# Minibinder design against Sphingobacterium VirB7

A phenylalanine on a strand of the target lies in a site otherwise built from helices and loops, with a mix of hydrophobic and polar side chains around it. The target was the putative type IV secretion system lipoprotein VirB7 from Sphingobacterium, possibly just one domain of it, and the binder was a helical miniprotein of 64 residues. All structures and binding effects here were computed, and none were measured.

Target sequence: MKKSIFFLLVALALASCQSKEGKIFSFVEDFNNSEIVNPLIKQSKAYYINKREANIDFIFNAEDSVITNDILKKSFSSILGQVINAHPDLNTLVNDGVIFNLRIFNQFGTKVIESPLNKDNIKDLNVF

Starting binder: MVAEALEKLRRDRRFARMLYRSPQAARFFFDMLLDAARQEGEEYTPETIRRNRRLLEEIMREAA

Structure prediction before any mutation:
């Protein structure tokens, strides 16, 4: 009985420490531990910035002749859709006021587009 | 735009083979092309989308 009550109290304390910051940390950790299963994506990494912000970087493994910088810029909604499908907590966190800066790089390390994702603009990105 | 990008893919056998080996990558690639075309204001009927998906499949098989 006493050990069961102790575990319950520890679980309640842990739950009360699950703040918005803790959810962002968990998202970043889960994202970075997930496998890259799409050969078009060379590397992906999320970064904690502060209690309201994180970055998500994608480096695409593509040749200039087929997936050009122009295509990468114009396909942002498709890239975002892949992220949300793989990490549904992203949508929840954005609706809670977290800002994710999505940064897309080509295979040479050139940043092609950077766009904030926030509650105000998530609908405008045509994410379905 | 989609048909043009697919003709470029036909000339890049290595990239087309990579797509052939990964249906997930091929699907993502097609979705990227379609999104890019829509950003240019192009309208695609379901029939046109299906035709271009078949063209992508044909190109990948040719490279295999």
């Amino acid at each position: 009985m006493k050990k069961s009550i102790f575990f319950l109290l520890v679980a309640l304390a842990l739950a009360s420490c699950q703040s918005k910051e803790g959810k962002i940390f968990s998202f970043v950790e889960d994202f970075n531990n997930s496998e890259i299963v799409n050969p078009l994506i060379k590397q992906s990494k999320a970064y904690y910035i502060n209690k309201r912000e994180a970055n998500i970087d994608f480096i695409f493994n593509a040749e200039d002749s087929v997936i050009t910088n122009d295509i990468l810029k114009k396909s942002f909604s498709s890239i975002l859709g892949q992220v949300i499908n793989a990490h549904p907590d992203l949508n929840t966190l954005v609706n809670d006021g977290v800002i994710f800066n999505l940064r897309i790089f080509n295979q040479f390390g050139t940043k092609v587009i950077e766009s904030p994702l926030n509650k105000d603009n998530i609908k405008d990105l045509n994410v379905f | 735009m989609v048909a043009e990008a697919l003709e470029k893919l036909r000339r890049d056998r290595r990239f087309a083979r990579m797509l052939y080996r990964s249906p997930q990558a091929a699907r993502f690639f097609f979705d990227m092309l379609l999104d890019a075309a829509r950003q240019e204001g192009e309208e695609y009927t379901p029939e046109t989308i299906r035709r271009n998906r078949r063209l992508l499949e044909e190109i990948m098989r040719e490279a295999a």

At the start, the binder's third helix supplied most of the interface, with help from its second. Each mutant was made from the best design so far, called the reference, and compared with it. All swaps were in the binder.

## 1. F15I/A25Y/D35K/A36D

In terms of binding, F15I/A25Y/D35K/A36D was predicted to be a large step backward from the reference. The mutant could not be placed on the target with confidence.

Binder F15, on helix 2, had rested on target L40, V66 and I67. On helix 3, binder A25 had met target P39 and L40, D35 had hydrogen-bonded to target S77 and S78, and A36 had touched target K74. Crowding at position 25 and charge reversal at 35 were plausible causes, but the swaps could not be separated.

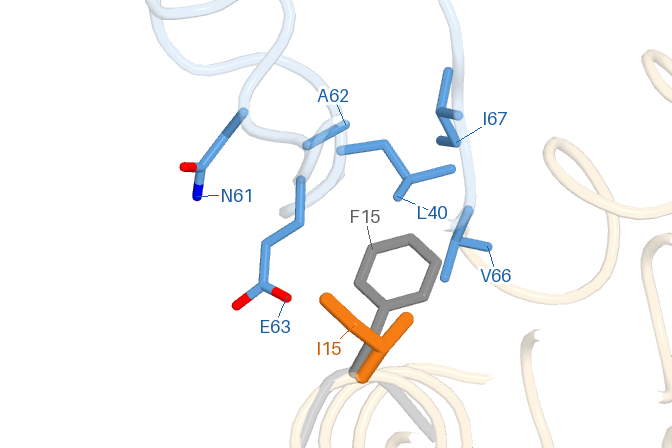
F15I laid onto the reference pose near target L40, V66 and I67, with the old side chain in gray, the new one in orange and target residues in blue. These views use one predicted model apiece and draw its polar contacts as dashes; the text follows the consensus of the predictions, so the two can differ.

## 2. F28I

Scored against the target, F28I showed a predicted loss in affinity. Binder F28, on helix 3, had filled a largely hydrophobic pocket formed by target L40, I41, F60, S78, I79 and Q82. Isoleucine reached only target N38 and Q82.

Nearby contacts shifted too. Binder M18 and S22 left target P39 and binder A25 left target L40, while binder Q24 picked up target P39 and a hydrogen bond to the backbone of target V37. The shorter, branched side chain probably could not fill the space the ring had occupied.

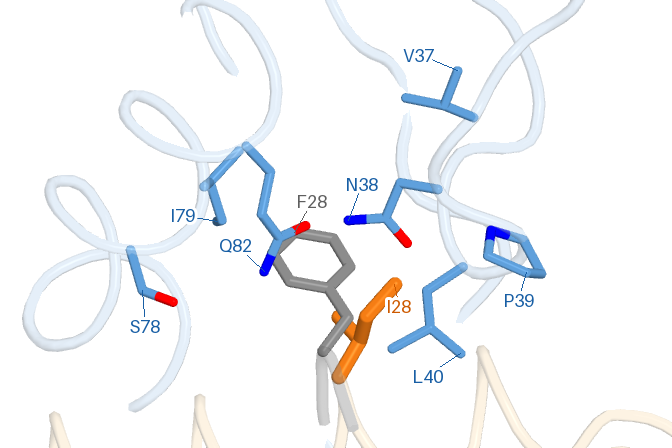
F28I with target N38, L40, I79 and Q82.

## 3. M1E/L33F

With M1E/L33F, the binder was expected to bind the target less avidly, and no reliable pose emerged. Binder M1, at the chain's start, had only grazed target D70 and K74, while L33 on helix 3 had leaned on target I71. A ring may have been too bulky at position 33, or the glutamate may have been repelled by target D70. Neither idea was tested alone.

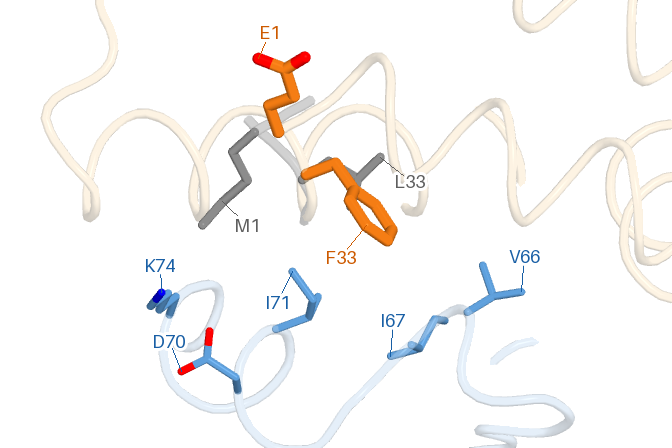
L33F and M1E with target D70, I71 and K74.

## 4. Q24F/A25D/F29E/D31E

With Q24F/A25D/F29E/D31E applied, predicted binding was greatly reduced. The complex had no dependable pose.

All these positions lay on helix 3. Binder Q24 had brushed target V37 and N38, and D31 had made a backbone hydrogen bond to target S78. The likelier trouble lay at binder A25 and F29, which had faced target P39/L40 and V66/I67, respectively. Carboxylates are costly to bury against such nonpolar side chains.

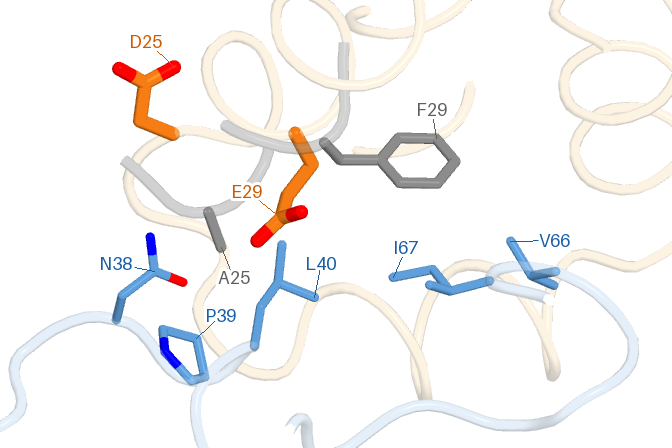
F29E and A25D laid onto the reference pose beside target P39, L40, V66 and I67.

## 5. F29G

F29G was a large predicted loss for binding, and it left the binder without a convincing placement. This single swap removed the ring that had covered target V66 and I67. Glycine also destabilizes helices, so both lost packing and a looser helix 3 may have contributed.

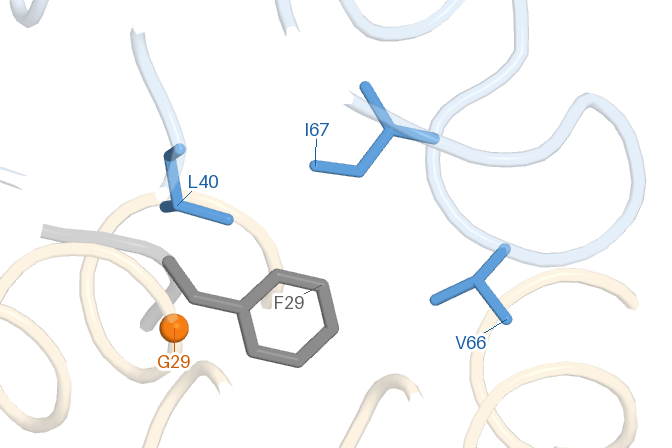
F29G laid onto the reference pose near target L40, V66 and I67.

## 6. D31S

For the D31S mutant, the predicted strength of binding grew. Binder position 31 kept its backbone hydrogen bond to target S78, and the serine added a further hydrogen bond to that residue and a contact with target F128. A small, neutral hydroxyl seemed to fit between a serine and an aromatic ring better than a carboxylate did. D31S became the reference.

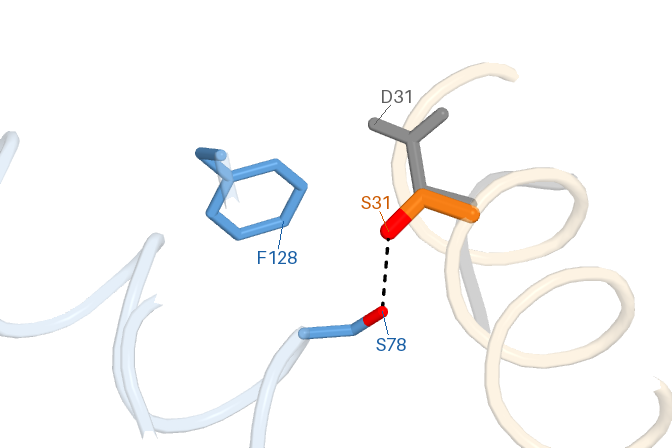
D31S with target S78 and F128.

## 7. A25V/F29K

In terms of binding, A25V/F29K was computed to be a long step back from the reference. No trustworthy pose was found. Lysine replaced the binder ring on target V66 and I67 with a flexible, charged chain, and valine added branching where binder A25 had sat close against target P39 and L40. Given the F29G result, losing the ring may have been enough, although the valine's share was unknown.

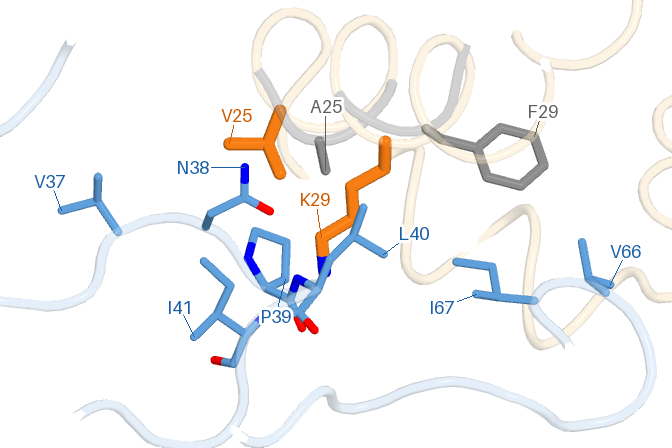
F29K and A25V laid onto the reference pose beside target P39, L40, V66 and I67.

## 8. S31Q

Against the target, S31Q gave a computed loss in affinity. The backbone hydrogen bond to target S78 survived, but the additional bond and the contact with target F128 disappeared. These were just the interactions serine had brought. Glutamine is also neutral and polar, so serine's advantage probably depended on holding a hydroxyl close to the helix.

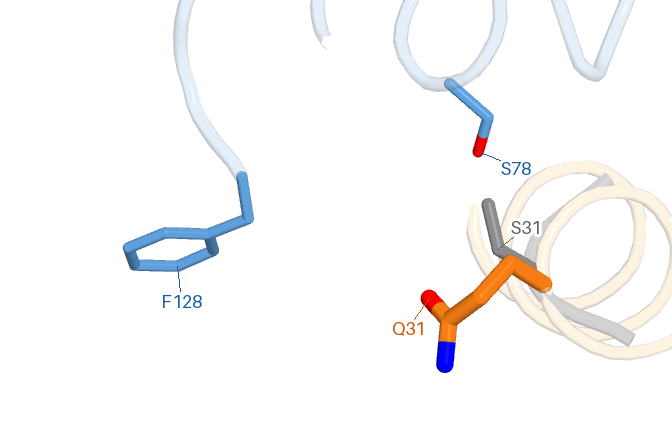
S31Q with target S78 and F128.

## 9. F15I/M18Q/L19I/E40D

With F15I/M18Q/L19I/E40D, the binder was predicted to bind far less avidly, and its placement became uncertain.

On helix 2, binder F15 had covered target L40, V66 and I67, M18 had met target P39 and L40, and L19 had skimmed target L40. Binder E40, on helix 3, had formed a salt bridge with target K74. Adding a polar amide and β-branched side chains to helix 2 may have spoiled its hydrophobic face, but no swap could be singled out.

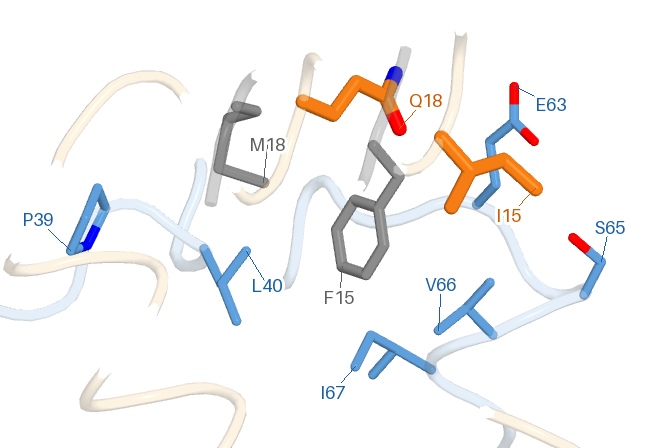
F15I and M18Q with target P39, L40, V66 and I67.

## 10. R38D

With R38D applied, predicted binding was essentially maintained. Neither arginine nor aspartate at this helix 3 position held a lasting contact with the target, which probably explained why reversing the charge mattered so little. The swap was not kept.

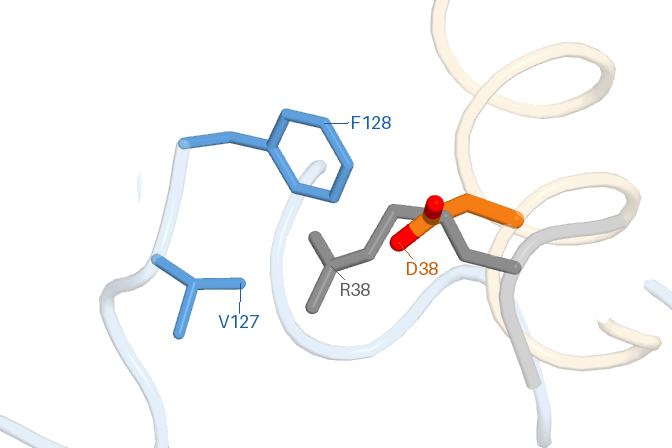
R38D with target V127 and F128.

## 11. D35N

D35N was a loss for modelled binding. Binder D35 had hydrogen-bonded to the backbone of target S77 and S78 and to the S78 side chain. Asparagine stayed against target S75 and S78 but traded those bonds for one to target S77, and binder F28 lost touch with target I41. The two side chains are nearly the same size, so the result suggested that this polar stretch of target helix preferred a negative charge.

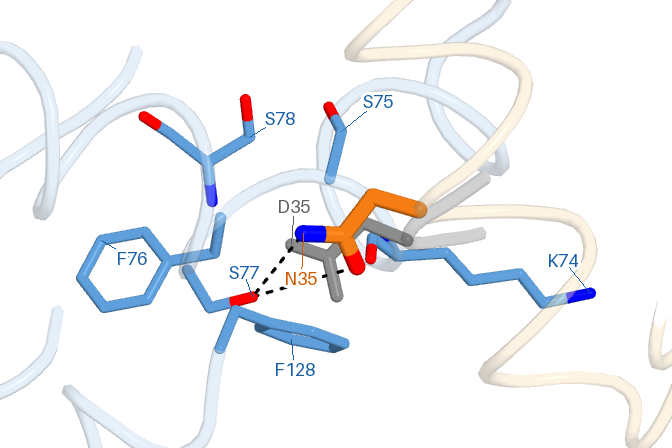
D35N with target S75, S77 and S78.

## 12. M32F

For the M32F mutant, the computed strength of binding shrank sharply, and no pose could be trusted. Binder M32, in the middle of the helix 3 face, had nestled against target F60, I67 and S75. Methionine can bend to fit a tight space, whereas a rigid, wider ring probably could not.

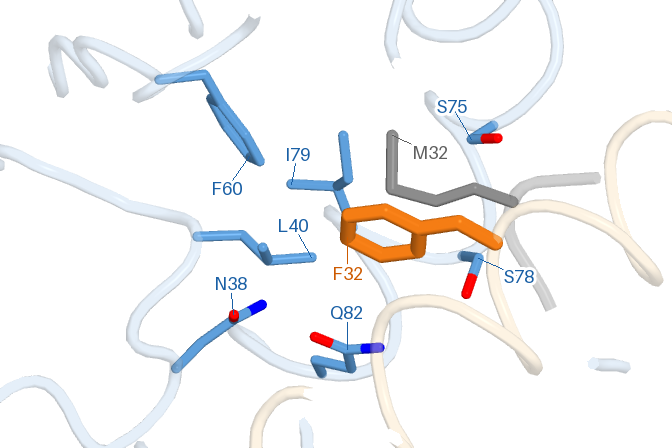
M32F with target L40, F60, S75 and I79.

## 13. S22V/A25W

In terms of binding, S22V/A25W was a large predicted step backward. Binder S22, in the loop before helix 3, had touched target P39, but valine made no lasting contact. The tryptophan lay on target N38 and P39 and hydrogen-bonded to the backbone of target V37, yet it lacked alanine's contact with target L40.

Farther along, binder F28 lost target I41, and binder D35 lost its bond to the backbone of target S77. The large ring may have wedged helix 3 out of position, though the valine could also have contributed.

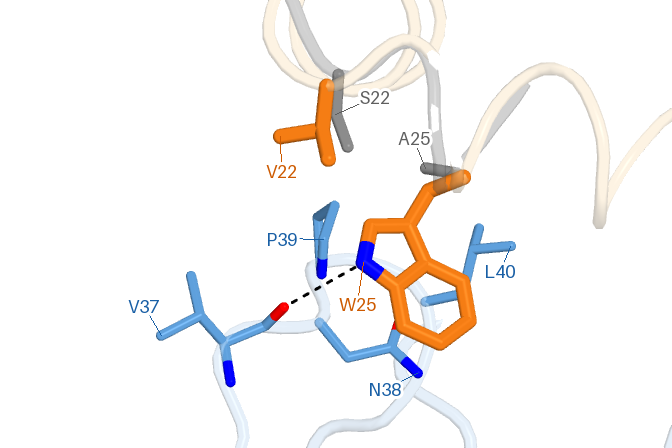
A25W and S22V with target V37, N38, P39 and L40.

## 14. F15L/E40D

Scored against the target, F15L/E40D showed a predicted gain in affinity. Of the phenylalanine's partners, binder L15 kept only target V66. Binder L19 settled onto target L40, and binder L9 left target V66. Like the glutamate before it, binder D40 paired with target K74 while lying near the like-charged target D70.

These contacts did not explain the gain. Both swaps were carried forward, and their success made E40D a less likely culprit in mutant 9.

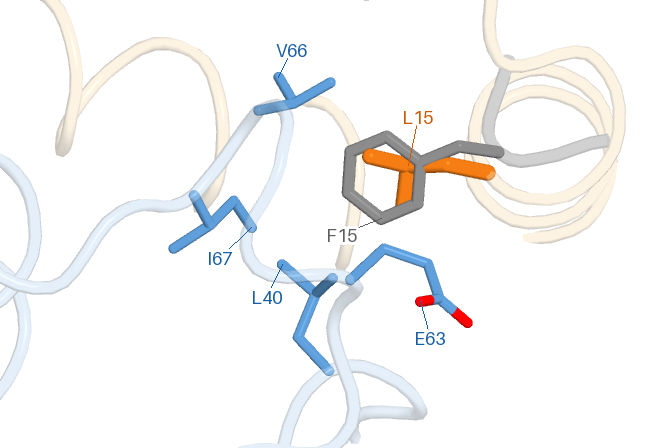
F15L with target L40, E63, V66 and I67.

## 15. L33S/D35Q

With L33S/D35Q, the binder was expected to bind much less avidly. It found no well-defined pose. Serine removed the hydrophobic side chain that had met target I71, and glutamine removed the carboxylate facing target S77 and S78. The second change echoed D35N, but either swap could have done the damage.

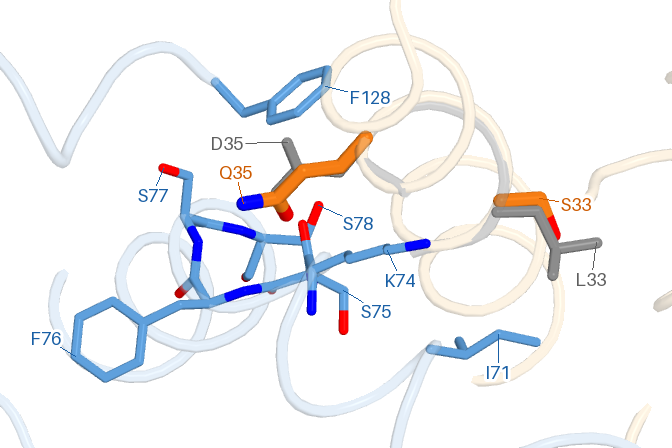
D35Q and L33S laid onto the reference pose beside target I71, S75, S77 and S78.

## 16. L15Y/R27S/F29Y/D35E

With L15Y/R27S/F29Y/D35E applied, predicted binding was enhanced. Binder Y15 spread across target L40, E63, V66 and I67 and hydrogen-bonded to the backbone of target N61. Binder Y29 kept the ring on target V66 and I67, and position 27 stayed clear of the target. Binder E35 retained the negative charge and lay against target S75 and S77, but lost the aspartate's hydrogen bonds and its contact with target F128.

Elsewhere, binder K8 reached target S65, and binder L9 and D12 met target V66. Binder L19 and A25 left target L40, and binder A36 left target K74. The wider coverage around Y15 may have outweighed the losses, though no swap was isolated. This mutant became the reference.

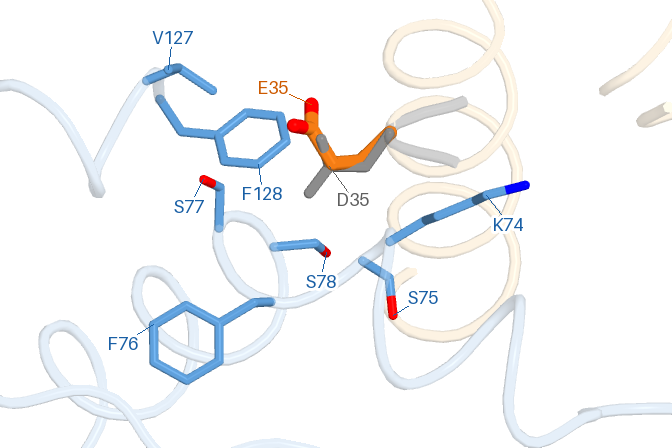
D35E with target S75, S77, S78 and F128.

## 17. Q24R/A36Q/R38M/Q39E

Q24R/A36Q/R38M/Q39E was a large computed loss for binding, with no reliable pose. On helix 3, binder Q24 had only skirted target V37 and N38, and R38 had grazed target V127. Binder A36 had sat against target I71, and Q39 against target K74. Glutamine may have been too large at position 36, or another acid near target D70 may have been unfavorable, but the cause remained unresolved.

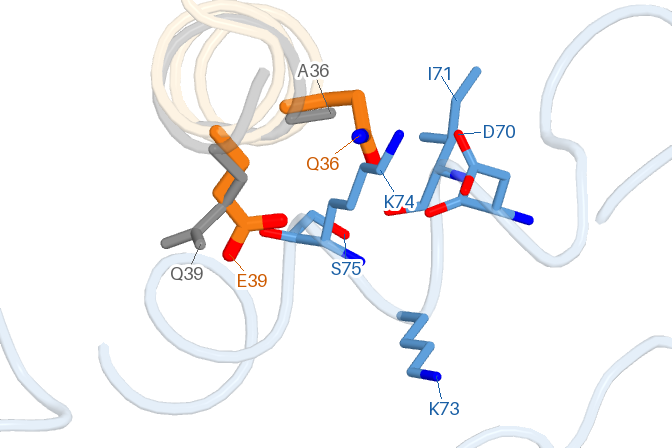
A36Q and Q39E laid onto the reference pose beside target D70, I71 and K74.

## The final design

Mutant 16 was the best overall. It carried F15Y/R27S/F29Y/D31S/D35E/E40D relative to the start, had a confidently modelled interface and was predicted to bind far better.

Final binder: MVAEALEKLRRDRRYARMLYRSPQAASFYFSMLLEAARQDGEEYTPETIRRNRRLLEEIMREAA

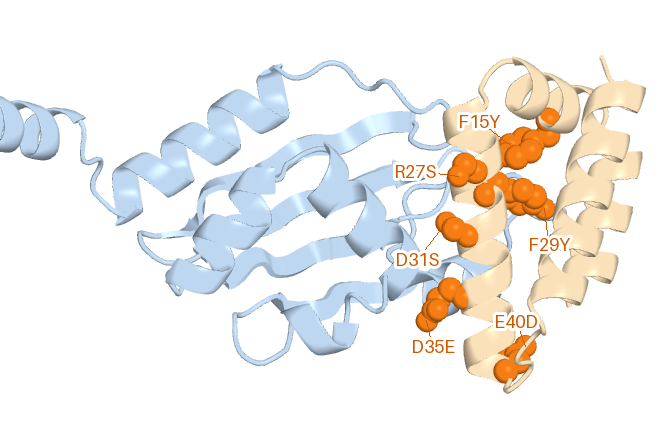
The final complex, with the target in pale blue, the binder in pale orange and the side chains that differ from the start as orange spheres.

## What the target wants from a binder

The predictions favored a hydrophobic core on binder helix 3. This meant phenylalanine at 28 against target L40, F60 and I79, an aromatic ring at 29 over target V66 and I67, and flexible methionine at 32 against target F60 and S75. Binder L33 extended that face to target I71. On helix 2, tyrosine at 15 combined packing with a bond to the backbone of target N61, although leucine was also accepted.

Around the core, the models favored an acid at binder position 35 near target S75 and S77, and an acid at 40 opposite target K74. Serine did best at 31, beside target S78 and F128, though it was not among the final model's main contacts. Position 38 tolerated a charge reversal.

The clearest swaps to avoid were isoleucine at 28, glycine at 29, glutamine at 31, phenylalanine at 32 and asparagine at 35, each of which lowered predicted binding alone. Mutants with a charge at 29, a replacement for L33, or anything larger than alanine at 25 or 36 also fared poorly. Those changes always came with others, so the evidence against them was weaker.